A minibinder against a Flavobacteriaceae lipoprotein

A phenylalanine sits on a loop of our target, a lipoprotein from Flavobacteriaceae. It marks one end of a site that takes in neighbouring strands, further loops and part of a helix. The structures and binding effects described here are model predictions, and experiments might show something different.

The target sequence was MKKIITTFVILLSLSSCSISTYYAQDETAATTPTTQENIKLYTNNVEQKYTVLGSIAIDAVGNTQSAEKFLKKKAAKIGADAIIYCKLNKLNSFSQRTGISGVAIKYN

The starting binder, 70 residues long, was GIYIREVIAEPPEELSPLFRFIQESVSLYKGKDIDVFVWLENGRLKITIVADDEQVATKIKDAVEKYLAQ

Computed backbone of the complex, before any changes:
Amino acid sequence: MKKIITTFVILLSLSSCSISTYYAQDETAATTPTTQENIKLYTNNVEQKYTVLGSIAIDAVGNTQSAEKFLKKKAAKIGADAIIYCKLNKLNSFSQRTGISGVAIKYN
Amino acid sequence: GIYIREVIAEPPEELSPLFRFIQESVSLYKGKDIDVFVWLENGRLKITIVADDEQVATKIKDAVEKYLAQ
């Protein structure tokens, strides 16, 4: 229990900055970056056929618009066309941190 | 204390407008500690609002429900 609590405290300390993660599926190609302004965050699946690039997330200092911008920027760099199954992992007014995650996809 | 409210609704297609609305709603209550979580559960949108003020939690719940009912 104390090791778990200590690890949690260390992780909280590291989260004082904006942190983004991307977990590529094995088939992630080196892709040409896409345009971040075109990337939409969908609640559910989409009807267009696609290839899953991987899981993507952001935990950022700032509001939801700032976090979305950073998330879309990261997604565009890996070549995503959209992010599906998105969720708001955290919107905390006291800490002013916003967490958004989803599945980055590329349309076929 | 901690006050929890929940909204369950049909999911919108895109989440960005909802996230913006939630941010705007939360921003009305300066000095209050508010958490909001949004995810898809069993094909339905679930929103959990946690606040240190009961009226704030309820008012945000009501606003989000009204937004999603449009």

In the starting model, the binder's second strand paired with the target's backbone between Leu88 and Ser93, while its first helix lay against target Thr64, Leu88, Leu91 and Ile100. The loop leading into that helix followed target Lys40 to Thr43. Each mutant was compared with the parent, meaning the best design up to that point.

We began with S16I, and predicted affinity went down sharply. Binder Ser16, on the first helix, had hydrogen-bonded to target Glu68. Isoleucine has no hydroxyl to offer that carboxylate, which may be why the mutant could not be placed reliably on the target.

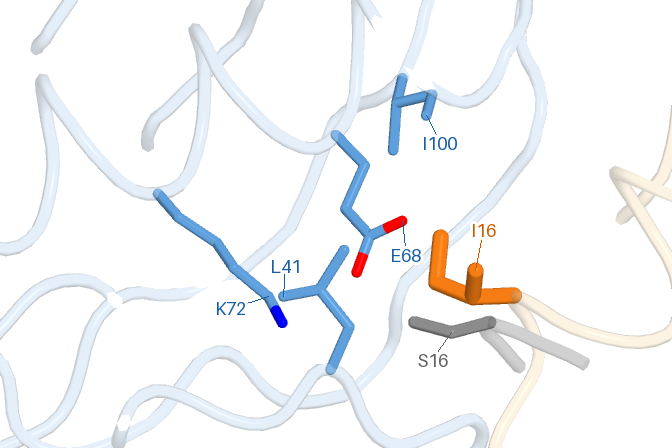
S16I beside target Leu41, Glu68, Lys72 and Ile100, with the old side chain gray, the new one orange and the target's residues blue. Only one of the repeated predictions is pictured each time, with dashes for its possible hydrogen bonds; the text goes by what most predictions agree on, which may be fewer bonds.

Following E14D, modelled affinity decreased steeply. Glu14, in the binder's loop, had formed a salt bridge with target Lys40 and rested against Tyr42, whereas aspartate only grazed Leu41. It kept the charge but was one carbon shorter, and probably could not reach the lysine.

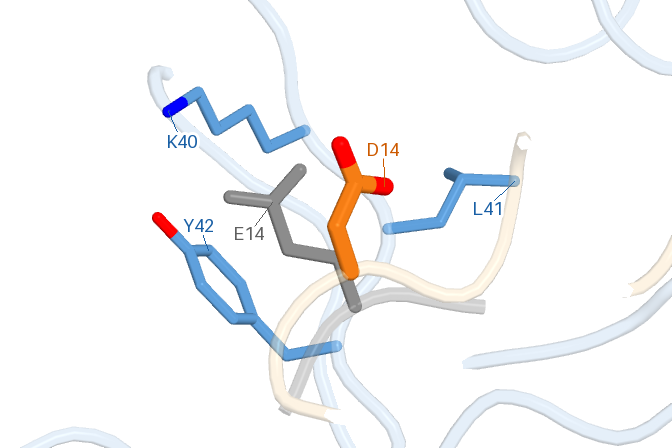
E14D with target Lys40, Leu41 and Tyr42.

Swapped into the parent, D33M boosted predicted binding. Both side chains lay against target Phe94 from the loop before the binder's second strand, but a flexible, nonpolar methionine plausibly suits an aromatic ring better than a carboxylate does. Binder Ile22 and Asp35 also gained contacts with target Leu91. This mutant became the parent.

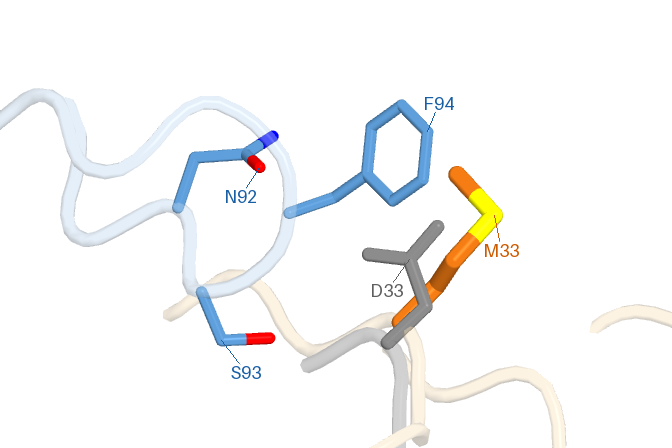
D33M with target Asn92, Ser93 and Phe94.

Computed affinity for P11D+R20H+V38R fell a long way, and the model no longer settled on a convincing complex. Binder Pro11 had touched target Thr43, Arg20 had skimmed Thr64 and Gln65, and Val38 had met Leu88 through both backbone and side chain. A long, charged arginine beside that leucine is a reasonable suspect, though any of the edits could have contributed.

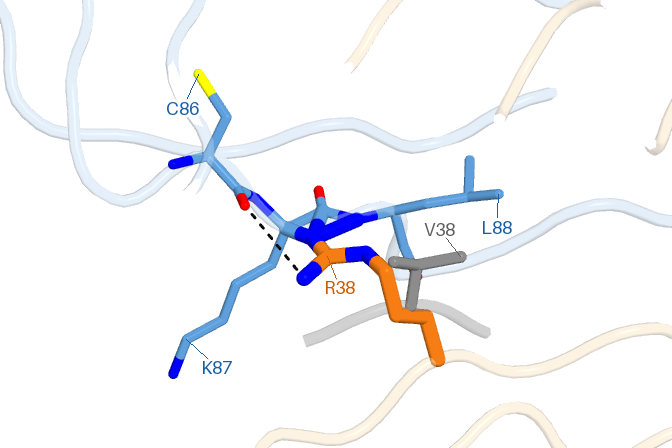
V38R with target Cys86, Lys87 and Leu88.

With F37E, affinity was predicted to increase, and the edit was carried forward. Phe37, on the binder's second strand, had leaned on target Asn89, while glutamate merely brushed Leu88 and Asn89. The contacts do not explain the gain. An acid might suit the nearby target Lys87 and Lys90, but no salt bridge appeared.

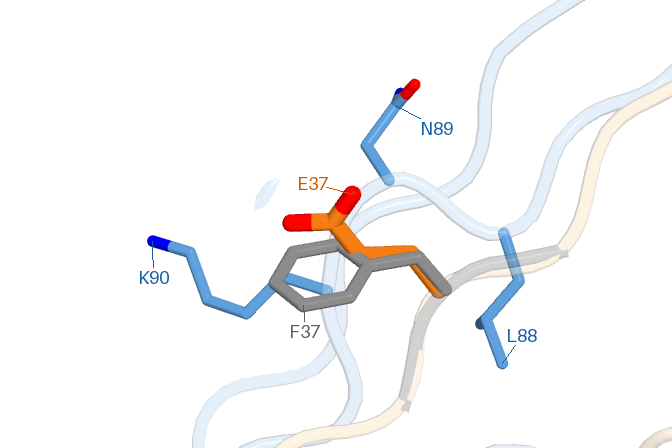
F37E with target Leu88, Asn89 and Lys90.

Introducing S16N severely impaired modelled binding. The serine's hydrogen bond to target Glu68 gave way to a complex too uncertain to interpret. Asparagine can donate hydrogen bonds, so polarity alone seemed insufficient, and the donor's size and position probably mattered.

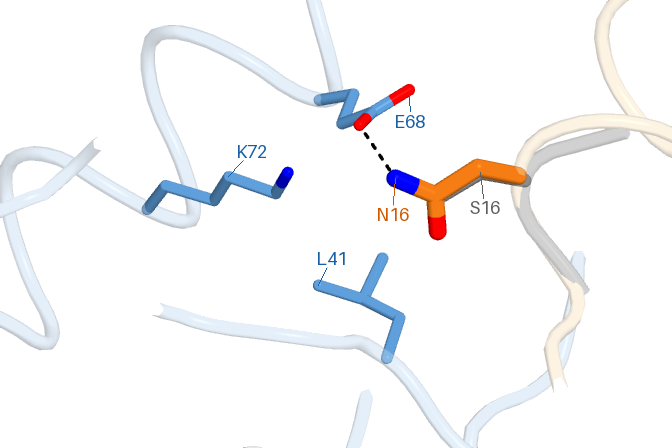
S16N with target Leu41, Glu68 and Lys72.

Predicted affinity for I22K dropped heavily. Ile22, on the binder's first helix, had nestled against target Leu91, and with lysine there was no dependable binding arrangement. A charge is likely to be costly on such a nonpolar patch.

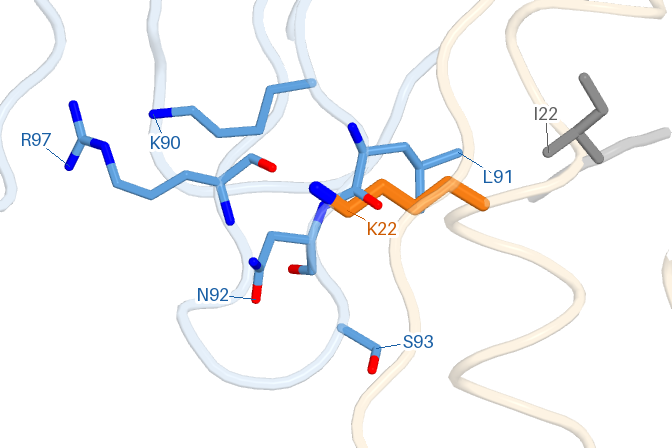
I22K, laid onto the earlier design's pose, with target Lys90, Leu91, Asn92, Ser93 and Arg97.

After Q23E+E37D+L45A, computed affinity was far below the parent's. On the binder's helix, Glu23 kept the glutamine's contacts with target Asn63 and Thr64 and added a hydrogen bond to Thr64, but it left Leu91, as did binder Ile22. Asp37 remained peripheral, and Ala45 lost the leucine's faint touch on target Thr43. Binder Arg20 even gained a salt bridge to target Glu68. Uncovering Leu91 may have outweighed these polar gains, although no edit was tested alone.

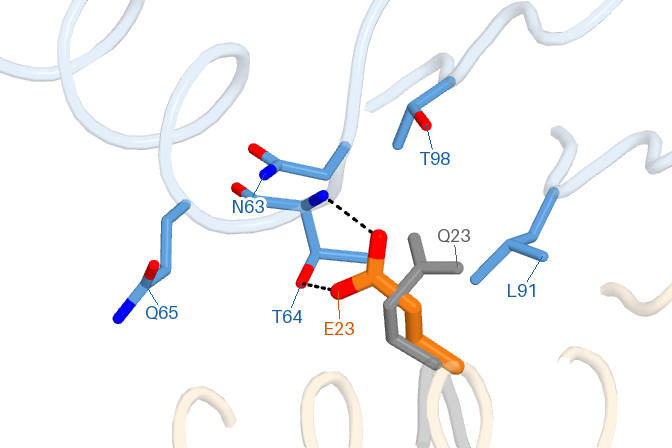
Q23E with target Asn63, Thr64, Gln65, Leu91 and Thr98.

Placed in the parent, L40T did little to predicted binding. Leu40, on the binder's second strand, had rested on target Asn44 and Tyr85, while the smaller threonine only just reached Thr43 and Asn44. That packing apparently contributed little. The parent was retained.

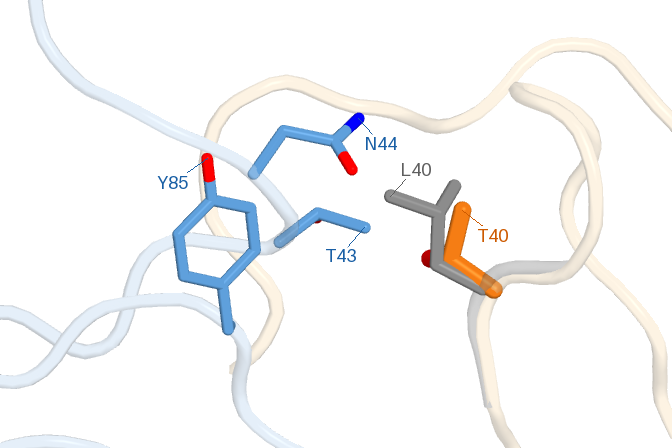
L40T with target Thr43, Asn44 and Tyr85.

Modelled affinity for E13M stayed about the same, and the edit was not kept. Like the glutamate in this binder loop, methionine lay against target Tyr42 and hydrogen-bonded to Thr43 through its backbone. Such bonds need no particular side chain, which could explain the tolerance.

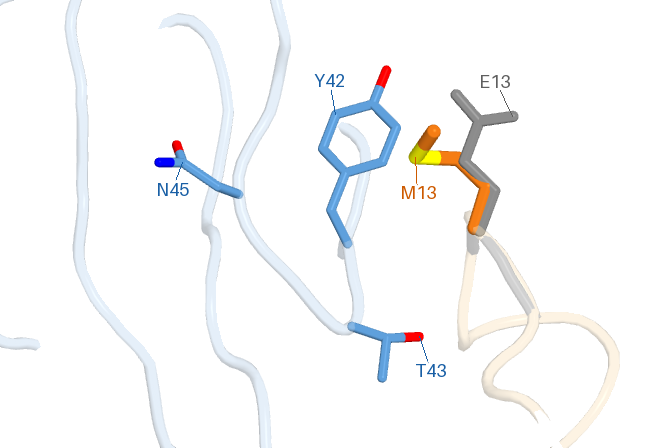
E13M with target Tyr42, Thr43 and Asn45.

Following E13F+L15F+E37D, predicted affinity decreased greatly. Binder Phe13 added a contact with target Val46 but lost a hydrogen bond to Thr43, and Asp37 again made only glancing contact. At the start of the binder's helix, Leu15 had touched target Thr43 and Cys86, and phenylalanine spread further, onto Leu41, Tyr42, Lys87, Leu88 and Ile100. Binder Phe19 meanwhile lost its hydrogen bond to target Thr64. The extra bulk may have displaced the helix, but the edits cannot be judged separately.

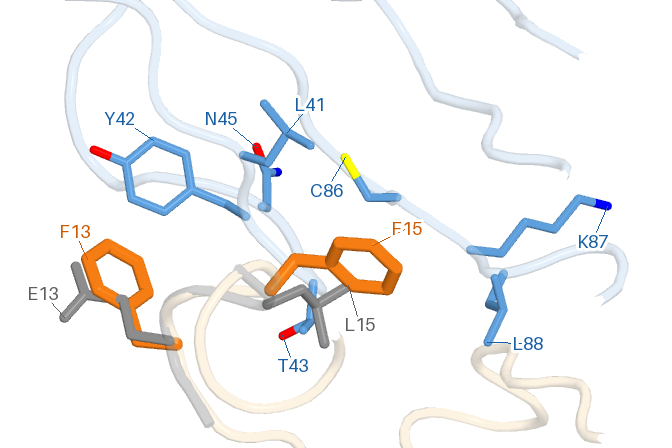
L15F and E13F with target Leu41, Tyr42, Thr43, Asn45, Cys86, Lys87 and Leu88.

Substituting S16T left computed binding essentially unaltered, so the parent kept its serine. Threonine preserved the hydrogen bond to target Glu68 and also rested against it. Since isoleucine and asparagine had both fared badly, this suggested a need for a small side chain bearing a hydroxyl.

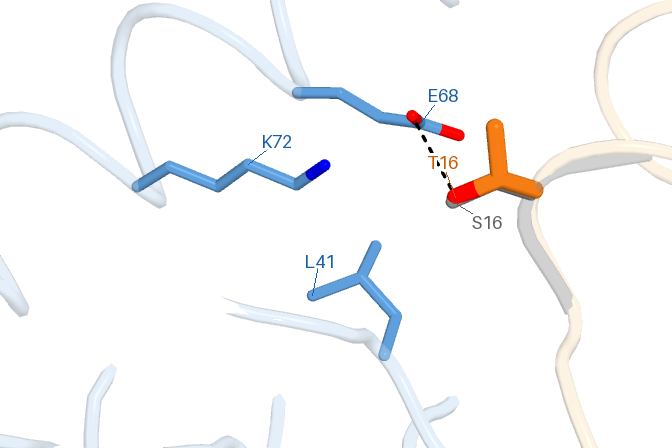
S16T with target Leu41, Glu68 and Lys72.

Predicted affinity for I4V+L15A+V38A went up, making it the new parent. Binder position 4 had no lasting target contact before or after. Ala15 kept its backbone bond to target Leu41 and now touched Leu41 and Tyr42 in place of Thr43 and Cys86. Ala38 kept its backbone bond to target Leu88 but gave up the side-chain contact. Binder Phe19 gained target Cys86 and Lys87, so the smaller residues may have made room for its ring, though the credit belongs to the set.

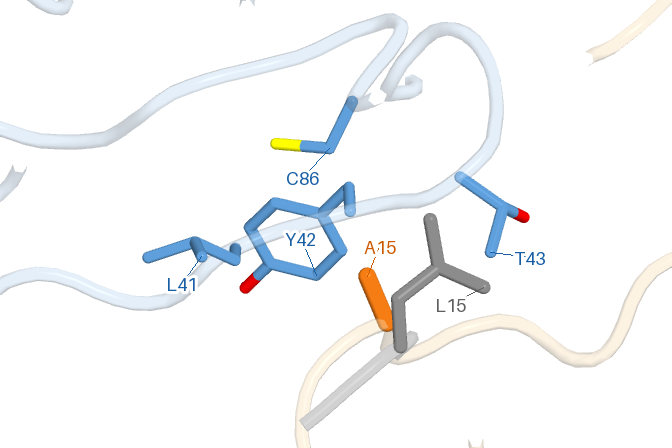
L15A with target Leu41, Tyr42, Thr43 and Cys86.

With A15E, modelled affinity decreased sharply. The backbone bond to target Leu41 survived, but the longer side chain reached Cys86 and brought its negative charge close to Glu68, while binder Phe19 lost hold of Cys86. Repulsion and crowding are both plausible causes.

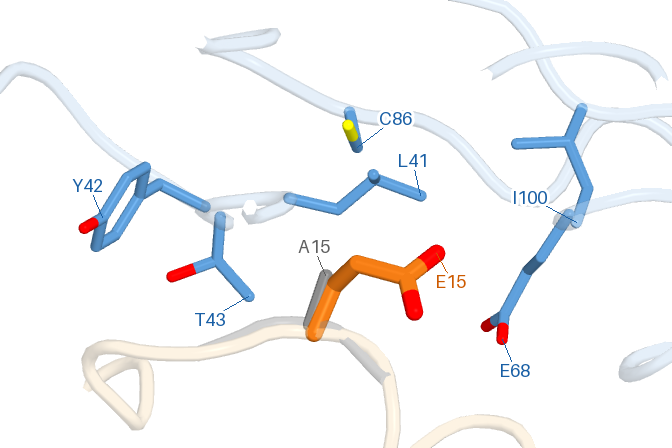
A15E with target Leu41, Tyr42, Thr43, Glu68, Cys86 and Ile100.

Swapped into the parent, L40M made no real difference to predicted binding and was not adopted. Methionine kept the leucine's contact with target Asn44 but lost Tyr85. As with threonine, the tyrosine contact seemed dispensable.

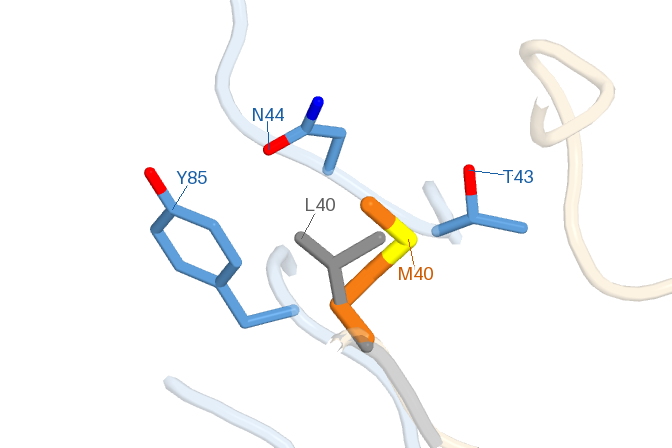
L40M with target Thr43, Asn44 and Tyr85.

Computed affinity for E14Q+A15N+E37F went down substantially. Binder Gln14 lay against target Lys40 and Tyr42 but could not form the salt bridge. Asn15 gained hydrogen bonds to target Thr43, while binder Phe19 lost Cys86 and Lys87. Phe37 reversed an earlier favorable edit and only skirted target Leu88 to Lys90. Each edit may have cost something, and their shares are unknown.

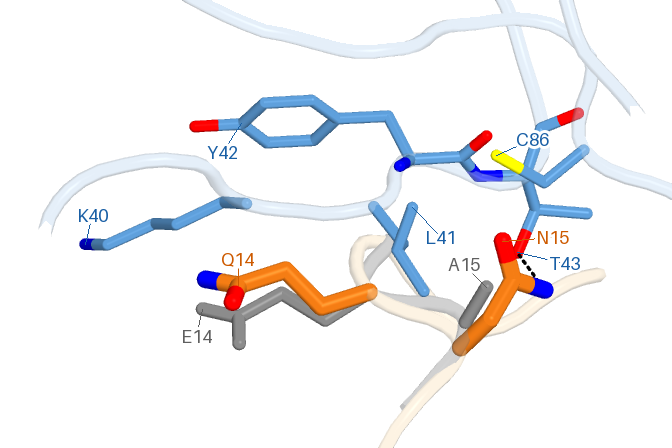
A15N and E14Q with target Lys40, Leu41, Tyr42, Thr43 and Cys86.

The best design overall therefore carried I4V+L15A+D33M+F37E+V38A. It was predicted to bind far better than the starting design, with a confidently modelled interface.

Its sequence was GIYVREVIAEPPEEASPLFRFIQESVSLYKGKMIDVEAWLENGRLKITIVADDEQVATKIKDAVEKYLAQ

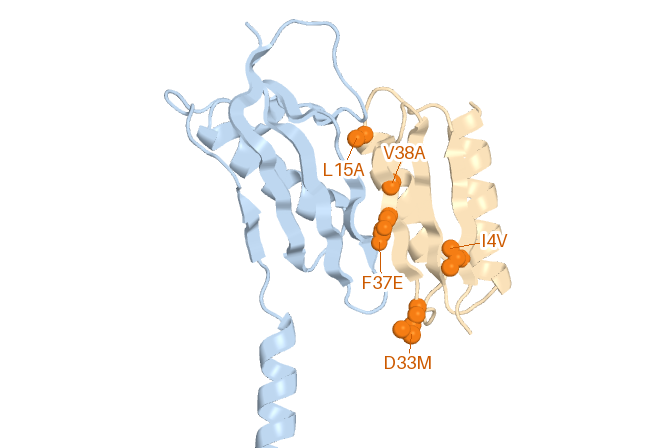
The whole final complex, with the target pale blue, the binder pale orange and the side chains that differ from the start as orange spheres.

So what does this target want? The predictions favor backbone pairing at both ends of the site, with binder positions 13 and 15 meeting target Thr43 and Leu41, and positions 34, 36 and 38 meeting Ser93, Leu91 and Leu88. Between them, binder Phe19, Ile22 and Val26 cover the nonpolar surface around target Leu88, Leu91 and Ile100, with Gln23 alongside at Thr64. Binder position 14 appears to need glutamate's charge and reach for target Lys40, and position 16 a serine or threonine for Glu68. Methionine is preferred to aspartate at binder position 33, beside target Phe94, and glutamate to phenylalanine at 37. Alanines at 15 and 38 were favored as part of a combined change, while 13 and 40 tolerated the single edits tried.

The predictions argue against a shorter acid at binder position 14, an acid at 15, loss of the hydroxyl at 16 and lysine at 22. Less certainly, they discourage bulk at 15 and 38. Added contacts did not reliably improve modelled binding here, so judge each side chain by how well it fits and by what it does to its neighbours.